# Fitting a minibinder to nucleoid-associated protein KBF38_09305

A phenylalanine sits where a loop runs into a strand on the target, nucleoid-associated protein KBF38_09305. That loop and strand, together with a neighbouring helix, form the site approached by an 82-residue minibinder.

Target sequence: MQPDINQMMRSVQKAQQELLKAQDELAKATVEGSAGGGAVKVVCAGNFQFQAIKIQAEAVDVNDMGMLEDLILTAINDATKKAQEMGEKKMANSMKGVSLPPGLGF

Starting binder sequence: MSRRRRRRRRRAEDIAERLETFLIELGNEFRPFPESEEDRERALSLLERARKIEERAVERVVFRLLGIFLRRMEERMRRRRR

Predicted structure:
């Protein structure tokens, strides 16, 4: 059976729509990173936009602000890692239902 | 709770709140890192706002974290040139 150009174009358009939908969903989804047993928490969207940061007052010691700096960086890195993992999963799942015609991956 | 402990807790809460606000702004400027003059201008604006912080404990943390984020931005710009 010869490839149907119209069917190929519809398959490409469907894949594009699924990718755009996944990107939109990712921008709305959030993850939470933390450090120090919850002393610092960071909420990050799937597009890596920070939406909220909460620092417990008990984590603030004006005589040792270096500890707080480390906790903040750890929580940010944890949130960023989780957001990256969520994005990788969501994009992989969006591609499972997509059939691309041979030759378009060239 | 003593008056001194209550004042210390209120100061800690104020420091945390100021840091929370600034870190959201800093984190949003950290993502993504294009090479445009607009992104450089945003980073300089954050530095200028950090210079106006009067609470020294907040100022120290803000400058340290801003320096780390700016260094990461400069490293990404250098890699794109290559």
């Amino acid at each position: 059976m010869q490839p149907d150009i119209n069917q190929m174009m519809r398959s490409v358009q469907k894949a594009q729509q699924e990718l755009l939908k996944a990107q939109d969903e990712l921008a709305k989804a959030t993850v939470e990173g933390s450090a120090g047993g919850g002393a610092v928490k960071v909420v990050c969207a799937g597009n890596f936009q920070f939406q909220a940061i909460k620092i417990q007052a008990e984590a603030v010691d004006v005589n040792d602000m270096g500890m707080l700096e480390d906790l903040i960086l750890t929580a940010i890195n944890d949130a960023t890692k989780k957001a990256q993992e969520m994005g990788e999963k969501k994009m992989a799942n969006s591609m499972k239902g997509v059939s691309l015609p041979p030759g378009l991956g060239f | 709770m003593s008056r001194r402990r209550r004042r210390r807790r209120r100061r800690a809460e104020d420091i945390a709140e100021r840091l929370e606000t600034f870190l959201i702004e800093l984190g949003n400027e950290f993502r993504p890192f294009p090479e445009s003059e607009e992104d450089r201008e945003r980073a300089l604006s954050l530095l200028e706002r950090a210079r106006k912080i009067e609470e020294r404990a907040v100022e120290r943390v803000v400058f340290r974290l801003l320096g780390i984020f700016l260094r990461r931005m400069e490293e990404r710009m250098r890699r794109r040139r290559r």

The binder's first helix lies along the target strand and reaches that phenylalanine, Phe50. Its third helix rests against the target helix bearing Met65, Glu69, Ile72 and Leu73.

Every structure and every shift in binding described here comes from computation, not experiment. In each round, a script applies one or more mutations to the best design so far, called the reference, and the variant is compared with it.

## Round 1

Q: Binder Arg72, in helix 3, just grazes target Asn77. Is Arg72 to Thr predicted to be harmful or helpful to the complex?

A: Harmful, so the starting design remains the reference. The variant cannot be placed on the target with confidence. Threonine may be too short to reach this edge of the site, though so faint a contact hardly explains the result.

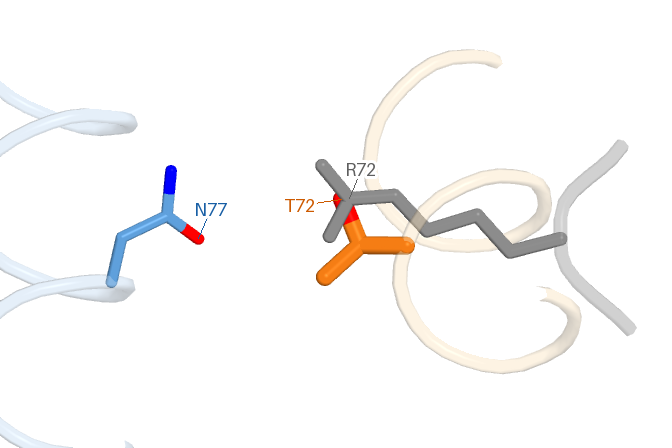
Arg72 to Thr near target Asn77, overlaid on the reference pose, with the old side chain gray, the new one orange and target residues blue. Each close-up shows one of several predicted models, with close polar atoms joined by dashes; the text counts only contacts that most of the models share.

## Round 2

Q: Binder Glu20, in helix 1, lies against target Ile53, Lys54 and Ile55 and hydrogen-bonds to the Ile55 backbone. Binder Leu65, in helix 3, meets target Ile72 and Leu73. Do Glu20 to Val and Leu65 to Val leave predicted affinity intact?

A: No, it drops sharply, and no reliable pose emerges. Valine has no hydrogen-bonding side chain and reaches less far than leucine, so either mutation could be responsible.

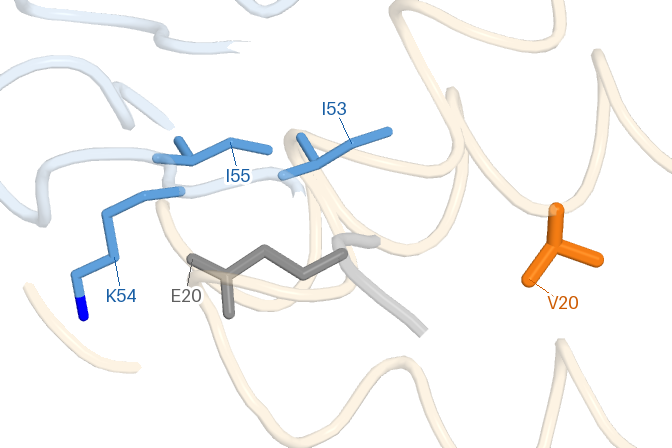
Glu20 to Val on the reference pose, beside target Ile53, Lys54 and Ile55.

## Round 3

Q: Binder Leu19, in helix 1, rests on target Ile55, and binder Ala57, in helix 3, on target Met65. How is modelled binding affected by Leu19 to Phe with Ala57 to Gly?

A: Very negatively, and the binder's placement becomes uncertain. The aromatic ring may crowd the interface, while glycine removes a methyl group and may loosen helix 3.

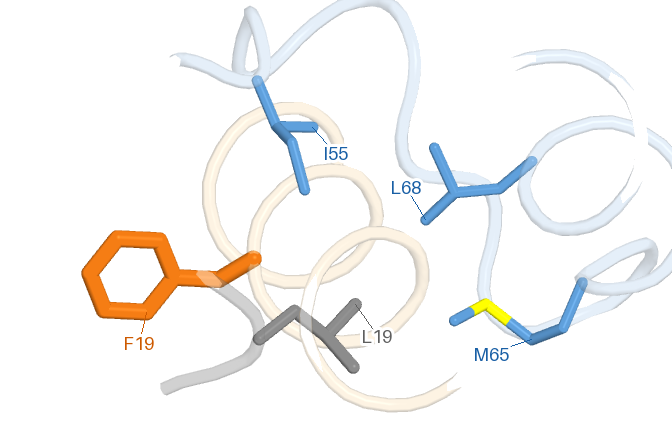
Leu19 to Phe on the reference pose, with target Ile55, Met65 and Leu68.

## Round 4

Q: Binder Ile68, in helix 3, leans on target Leu73. Is the Ile68 to Tyr variant predicted to bind more strongly?

A: No, it appears comparable and is not kept. Tyrosine retains the contact and hydrogen-bonds to target Asn77. Binder Arg64 gains a salt bridge to target Asp70, and binder Phe69 meets target Phe50, but binder Asn28 loses its hydrogen bond to the Phe50 backbone. The gains and the loss may cancel.

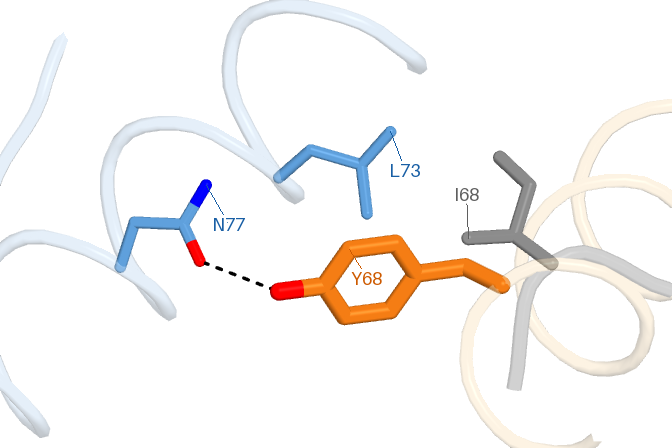
Ile68 to Tyr beside target Leu73 and Asn77.

## Round 5

Q: Binder Glu13, in helix 1, brushes target Ala57, and binder Phe69, in helix 3, brushes target Ile76. Is Glu13 to Asn with Phe69 to His harmful or helpful to the modelled complex?

A: Very harmful, leaving no dependable structure. These light contacts do not explain so large a loss. Asparagine may weaken its helix, or histidine may disturb packing within the binder.

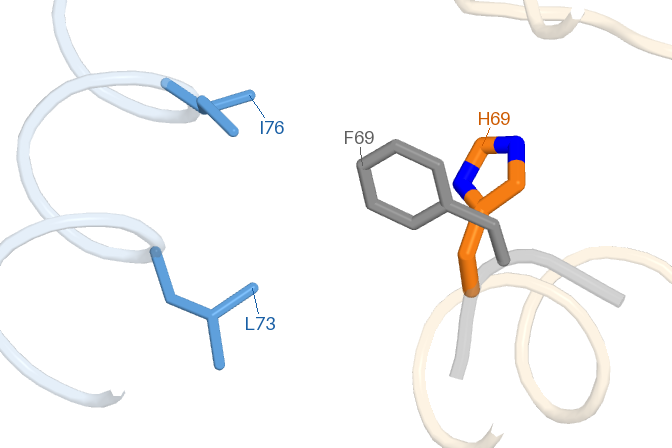
Phe69 to His near target Leu73 and Ile76.

## Round 6

Q: Binder Glu20 hydrogen-bonds to the target backbone at Ile55. Further along helix 1, Asn28 does likewise at target Phe50 and touches target Gln49. Do Glu20 to Asp and Asn28 to Leu leave computed affinity intact?

A: No, it falls steeply, with no clear docking position. Aspartate keeps the charge but is one carbon shorter, and leucine's side chain cannot hydrogen-bond, so both links to the target backbone may be lost.

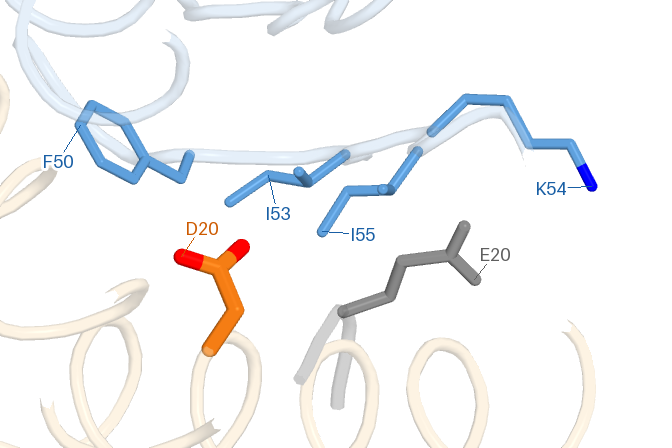
Glu20 to Asp on the reference pose, with target Phe50, Ile53, Lys54 and Ile55.

## Round 7

Q: Binder Leu23, in helix 1, contacts target Ile53 and Ile72, while binder Ala57 meets target Met65. How is predicted binding affected by Leu23 to Val with Ala57 to Phe?

A: Negatively, and the pose is uncertain. Phenylalanine may be too bulky for a place that holds alanine, and valine is less suited to helices than leucine. Their effects cannot be separated here.

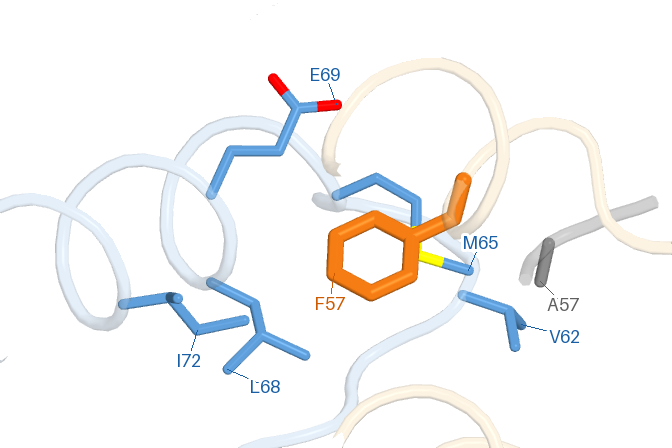
Binder Ala57 to Phe among target Val62, Met65, Leu68, Glu69 and Ile72.

## Round 8

Q: In binder helix 1, Arg11 skims target Val62, Leu19 rests on target Ile55, and Glu20 holds the target strand. Is a variant with Arg11 to Lys, Leu19 to Pro and Glu20 to Tyr predicted to bind more strongly?

A: No, it appears to bind far more weakly and has no trustworthy pose. Proline could kink the helix, and tyrosine could break the link to the strand.

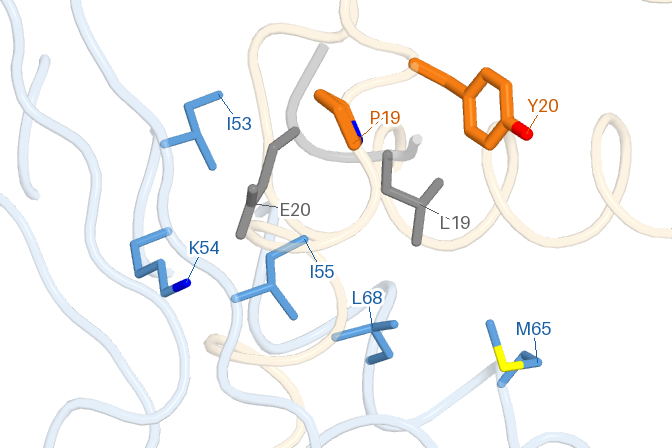
Glu20 to Tyr and Leu19 to Pro on the reference pose, with target Ile53, Lys54, Ile55, Met65 and Leu68.

## Round 9

Q: Binder Glu20 lies across target Ile53, Lys54 and Ile55. Is Glu20 to Tyr, on its own, expected to harm or help the complex?

A: It is expected to harm it greatly, and the binder finds no convincing position. This mutation is therefore damaging even without the proline. A rigid ring probably cannot reproduce glutamate's close approach and hydrogen bond to the target backbone.

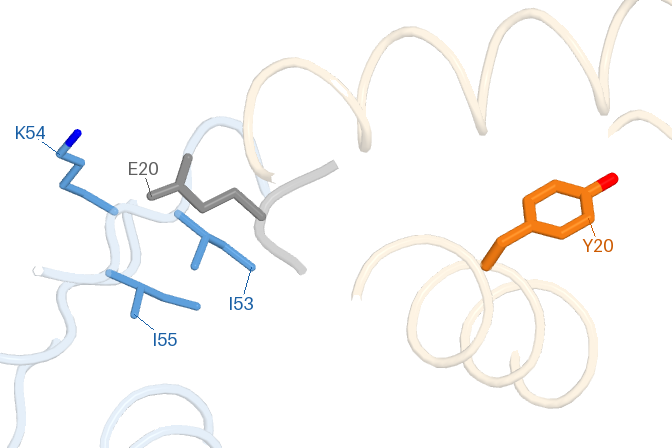
Glu20 to Tyr on the reference pose, beside target Ile53, Lys54 and Ile55.

## Round 10

Q: Binder Leu65 sits against target Ile72 and Leu73. Does Leu65 to Glu leave predicted affinity intact?

A: No, it drops a long way, and no reliable complex is modelled. The likely cost is burying a charge against hydrophobic side chains, perhaps with added repulsion from nearby target Glu69.

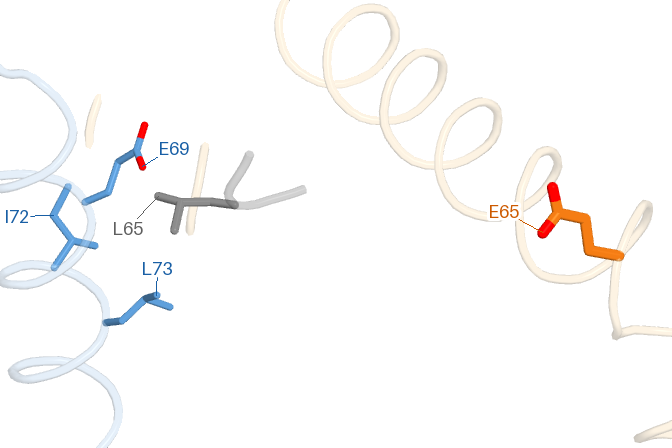
Leu65 to Glu on the reference pose, facing target Glu69, Ile72 and Leu73.

## Round 11

Q: In binder helix 1, Leu23 contacts target Ile53 and Ile72, Ile24 contacts target Ala52 and Ile53, and Gly27 scarcely reaches target Phe50. How is computed binding affected by Leu23 to Ala, Ile24 to Leu and Gly27 to Val?

A: Positively, and all three enter the new reference. Ala23 only brushes the old partners, but Leu24 spreads along target Phe50, Gln51, Ala52 and Ile53, and Val27 nestles against target Phe50 and Ile76. Binder Asn28 adds packing on target Phe50 and a hydrogen bond to target Gln49, while binder Leu19 eases off target Ile55. Fuller hydrophobic cover around the phenylalanine plausibly explains the gain, though no single mutation can be credited.

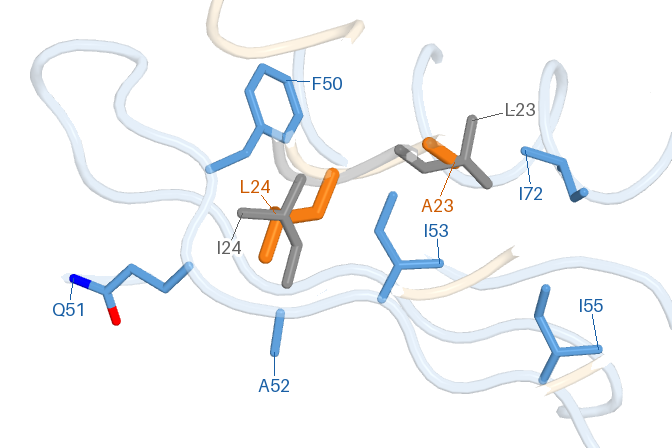
Ile24 to Leu and Leu23 to Ala, with target Phe50 through Ile53, Ile55 and Ile72.

## Round 12

Q: Binder Val61, in helix 3, fits against target Met65 and Glu69. Is the Val61 to Asn variant predicted to bind more strongly?

A: No, it appears much weaker. Asn61 makes no lasting contact and the binder shifts. Binder Ala57, Arg64 and Leu65 lose their packing against target Met65, Glu69 and Leu73, respectively. The nonpolar valine seems to seat this whole stretch of helix.

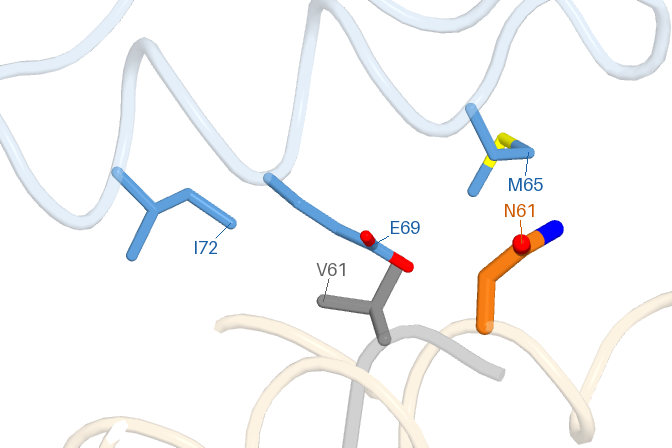
Val61 to Asn near target Met65, Glu69 and Ile72.

## Round 13

Q: Binder Leu19 now lightly touches target Ile55, Met65 and Leu68, and binder Arg60, in helix 3, forms a salt bridge with target Glu69. Is Leu19 to Pro with Arg60 to Ala predicted to be harmful or helpful?

A: Severely harmful, with the pose left unresolved. Proline lacks the backbone hydrogen that a helix needs and may distort helix 1, while alanine cannot keep the salt bridge. Either could contribute.

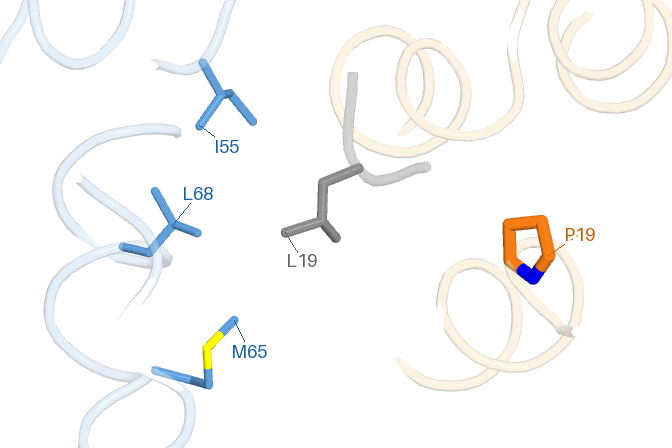
Leu19 to Pro on the reference pose, with target Ile55, Met65 and Leu68.

## Round 14

Q: Binder Glu20 and Leu24 together cover target Phe50 through Ile55, and binder Arg72 now hydrogen-bonds to target Asn77. Do Glu20 to Tyr, Leu24 to Met and Arg72 to Tyr leave modelled affinity intact?

A: No, it falls heavily, and the contacts cannot be read with confidence. Round 9 suggests that Tyr20 could account for this alone, so little is learned about the other two mutations.

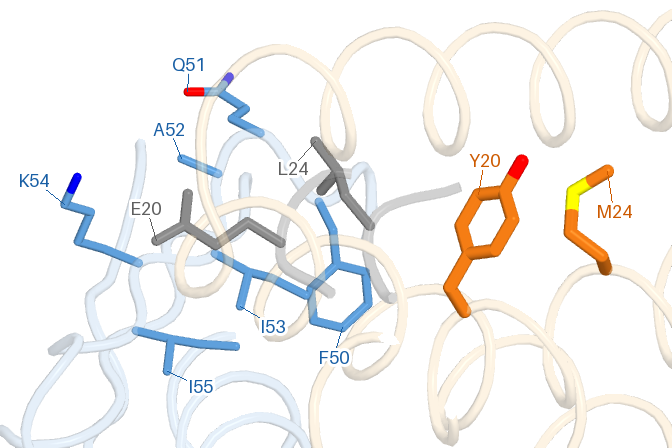
Leu24 to Met and Glu20 to Tyr on the reference pose, along target Phe50 through Ile55.

## Round 15

Q: Binder Leu24 lies along target Phe50 through Ile53. Binder Phe33, in the loop after helix 1, grazes target Asn47 and Phe48. How is predicted binding affected by Leu24 to Glu with Phe33 to Tyr?

A: Very negatively, with no settled pose. A charge on this largely hydrophobic patch seems a likelier cause than an extra hydroxyl in the loop, although neither is tested alone.

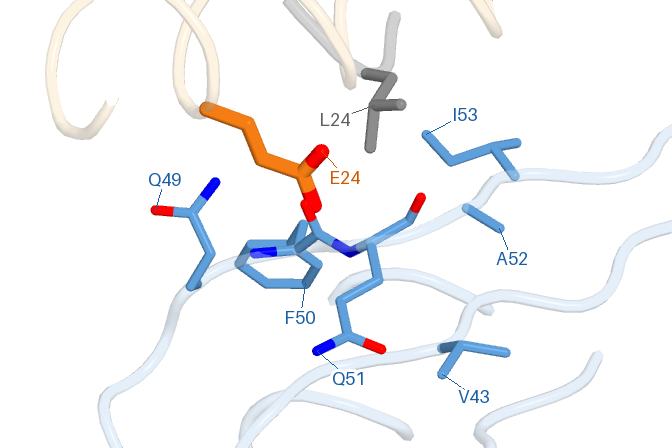
Leu24 to Glu on the reference pose, with target Val43 and Gln49 through Ile53.

## Round 16

Q: Binder Ala16, in helix 1, touches target Ile55, binder Glu20 bonds to that residue's backbone, and binder Phe69 skims target Ile76. Is a variant with Ala16 to Gly, Glu20 to Asn and Phe69 to Gly predicted to bind more strongly?

A: No, it appears far weaker, and its placement is doubtful. The glycines may destabilize both contacting helices, and asparagine may fall short of the target backbone.

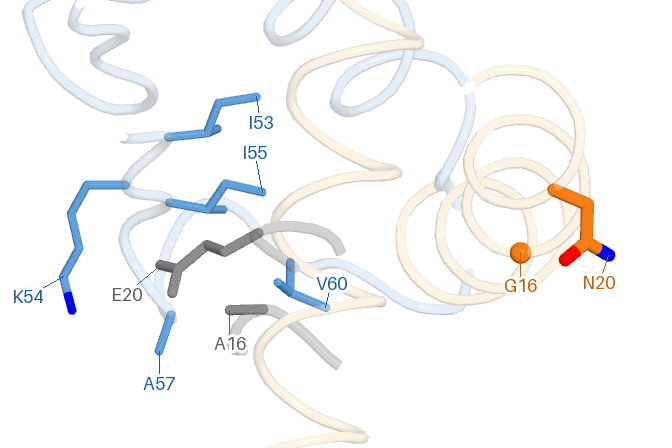
Glu20 to Asn and Ala16 to Gly on the reference pose, with target Ile53, Lys54, Ile55, Ala57 and Val60.

## Round 17

Q: Binder Leu46, in helix 2, has no consistent contact with the target. Is Leu46 to Ile harmful or helpful to the computed complex?

A: Helpful, and the variant becomes the reference. Ile46 also stays off the interface, but binder Arg31, in the loop after helix 1, now rests against target Phe48 and Phe50. Direct contacts do not explain the gain; a small adjustment within the binder may position that loop better.

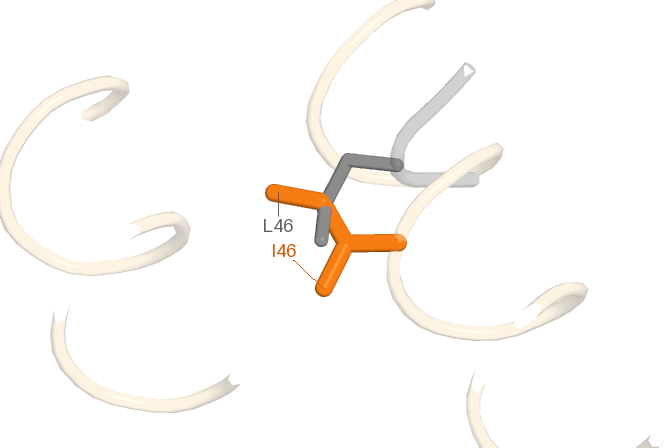
Leu46 to Ile, with no target residue near enough to draw.

## Round 18

Q: Binder Glu13 now sits against target Ala57, and binder Arg64, in helix 3, against target Glu69. Do Glu13 to Phe and Arg64 to Thr leave predicted affinity intact?

A: Predicted affinity actually increases, and both mutations join the reference. Phe13 keeps the contact with target Ala57, while Thr64 both touches and hydrogen-bonds to target Glu69. The gain may come from a more hydrophobic partner for the alanine, from the new hydrogen bond, or from both.

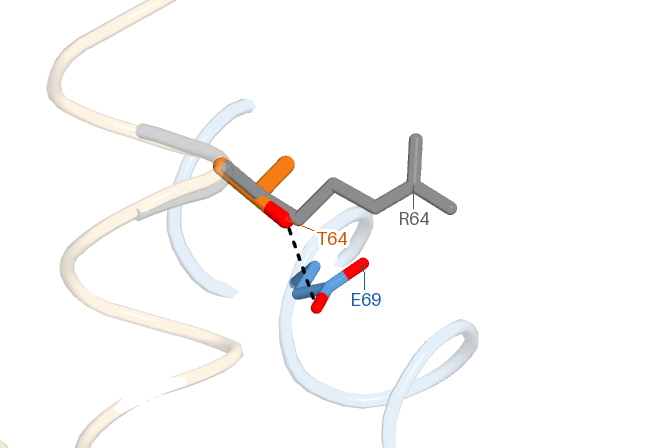
Arg64 to Thr beside target Glu69.

## Round 19

Q: Binder Ala23 makes only glancing contact with target Ile53 and Ile72. How is modelled binding affected by Ala23 to Asn?

A: Very negatively, so the reference stands. No dependable pose emerges. Both leucine and alanine have been accommodated here, which suggests that the trouble lies in placing a polar amide between two isoleucines.

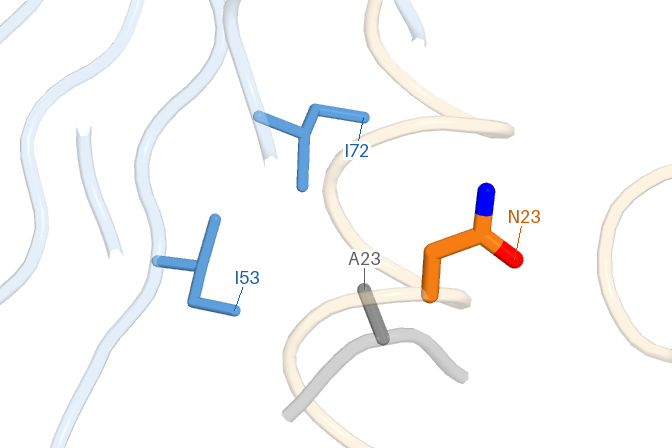
Ala23 to Asn on the reference pose, near target Ile53 and Ile72.

## What this target wants from a binder

The best design is the round 18 variant, predicted to bind far better than the start and modelled with a confident interface. It carries Glu13 to Phe, Leu23 to Ala, Ile24 to Leu, Gly27 to Val, Leu46 to Ile and Arg64 to Thr.

Final binder sequence: MSRRRRRRRRRAFDIAERLETFALELVNEFRPFPESEEDRERALSILERARKIEERAVERVVFTLLGIFLRRMEERMRRRRR

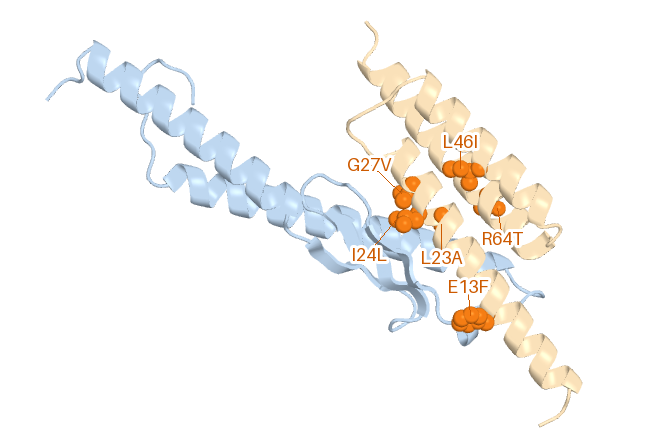
The whole final complex, with the target pale blue, the binder pale orange and side chains that differ from the start as orange spheres.

Along binder helix 1, the predictions favor hydrophobic packing flanked by hydrogen bonds to the target backbone. Glu20 supplies the bond at target Ile55, and Asn28 the one at target Phe50. Between them, binder Ala23, Leu24 and Val27 are favored as a set, covering target Phe50, Ile53 and Ile76. Binder Phe13 and Ala16 extend the nonpolar face in one direction, and Arg31 reaches target Phe48 in the other, perhaps aided indirectly by binder Ile46.

Along binder helix 3, they favor nonpolar Val61 and Leu65 against target Met65 and Ile72. Target Glu69 takes polar partners, with a salt bridge from binder Arg60 and a hydrogen bond from binder Thr64. Binder position 68 accepts isoleucine or tyrosine, and position 72 does better with arginine than threonine beside target Asn77.

The predictions most clearly disfavor asparagine at binder positions 23 and 61 and glutamate at 65, which argues for keeping those sites nonpolar. Glu20 is best retained: every variant replacing it is predicted to bind far more weakly, though only tyrosine is tested alone. New prolines and glycines in the contacting helices also look worth avoiding, on the evidence of combined mutations only.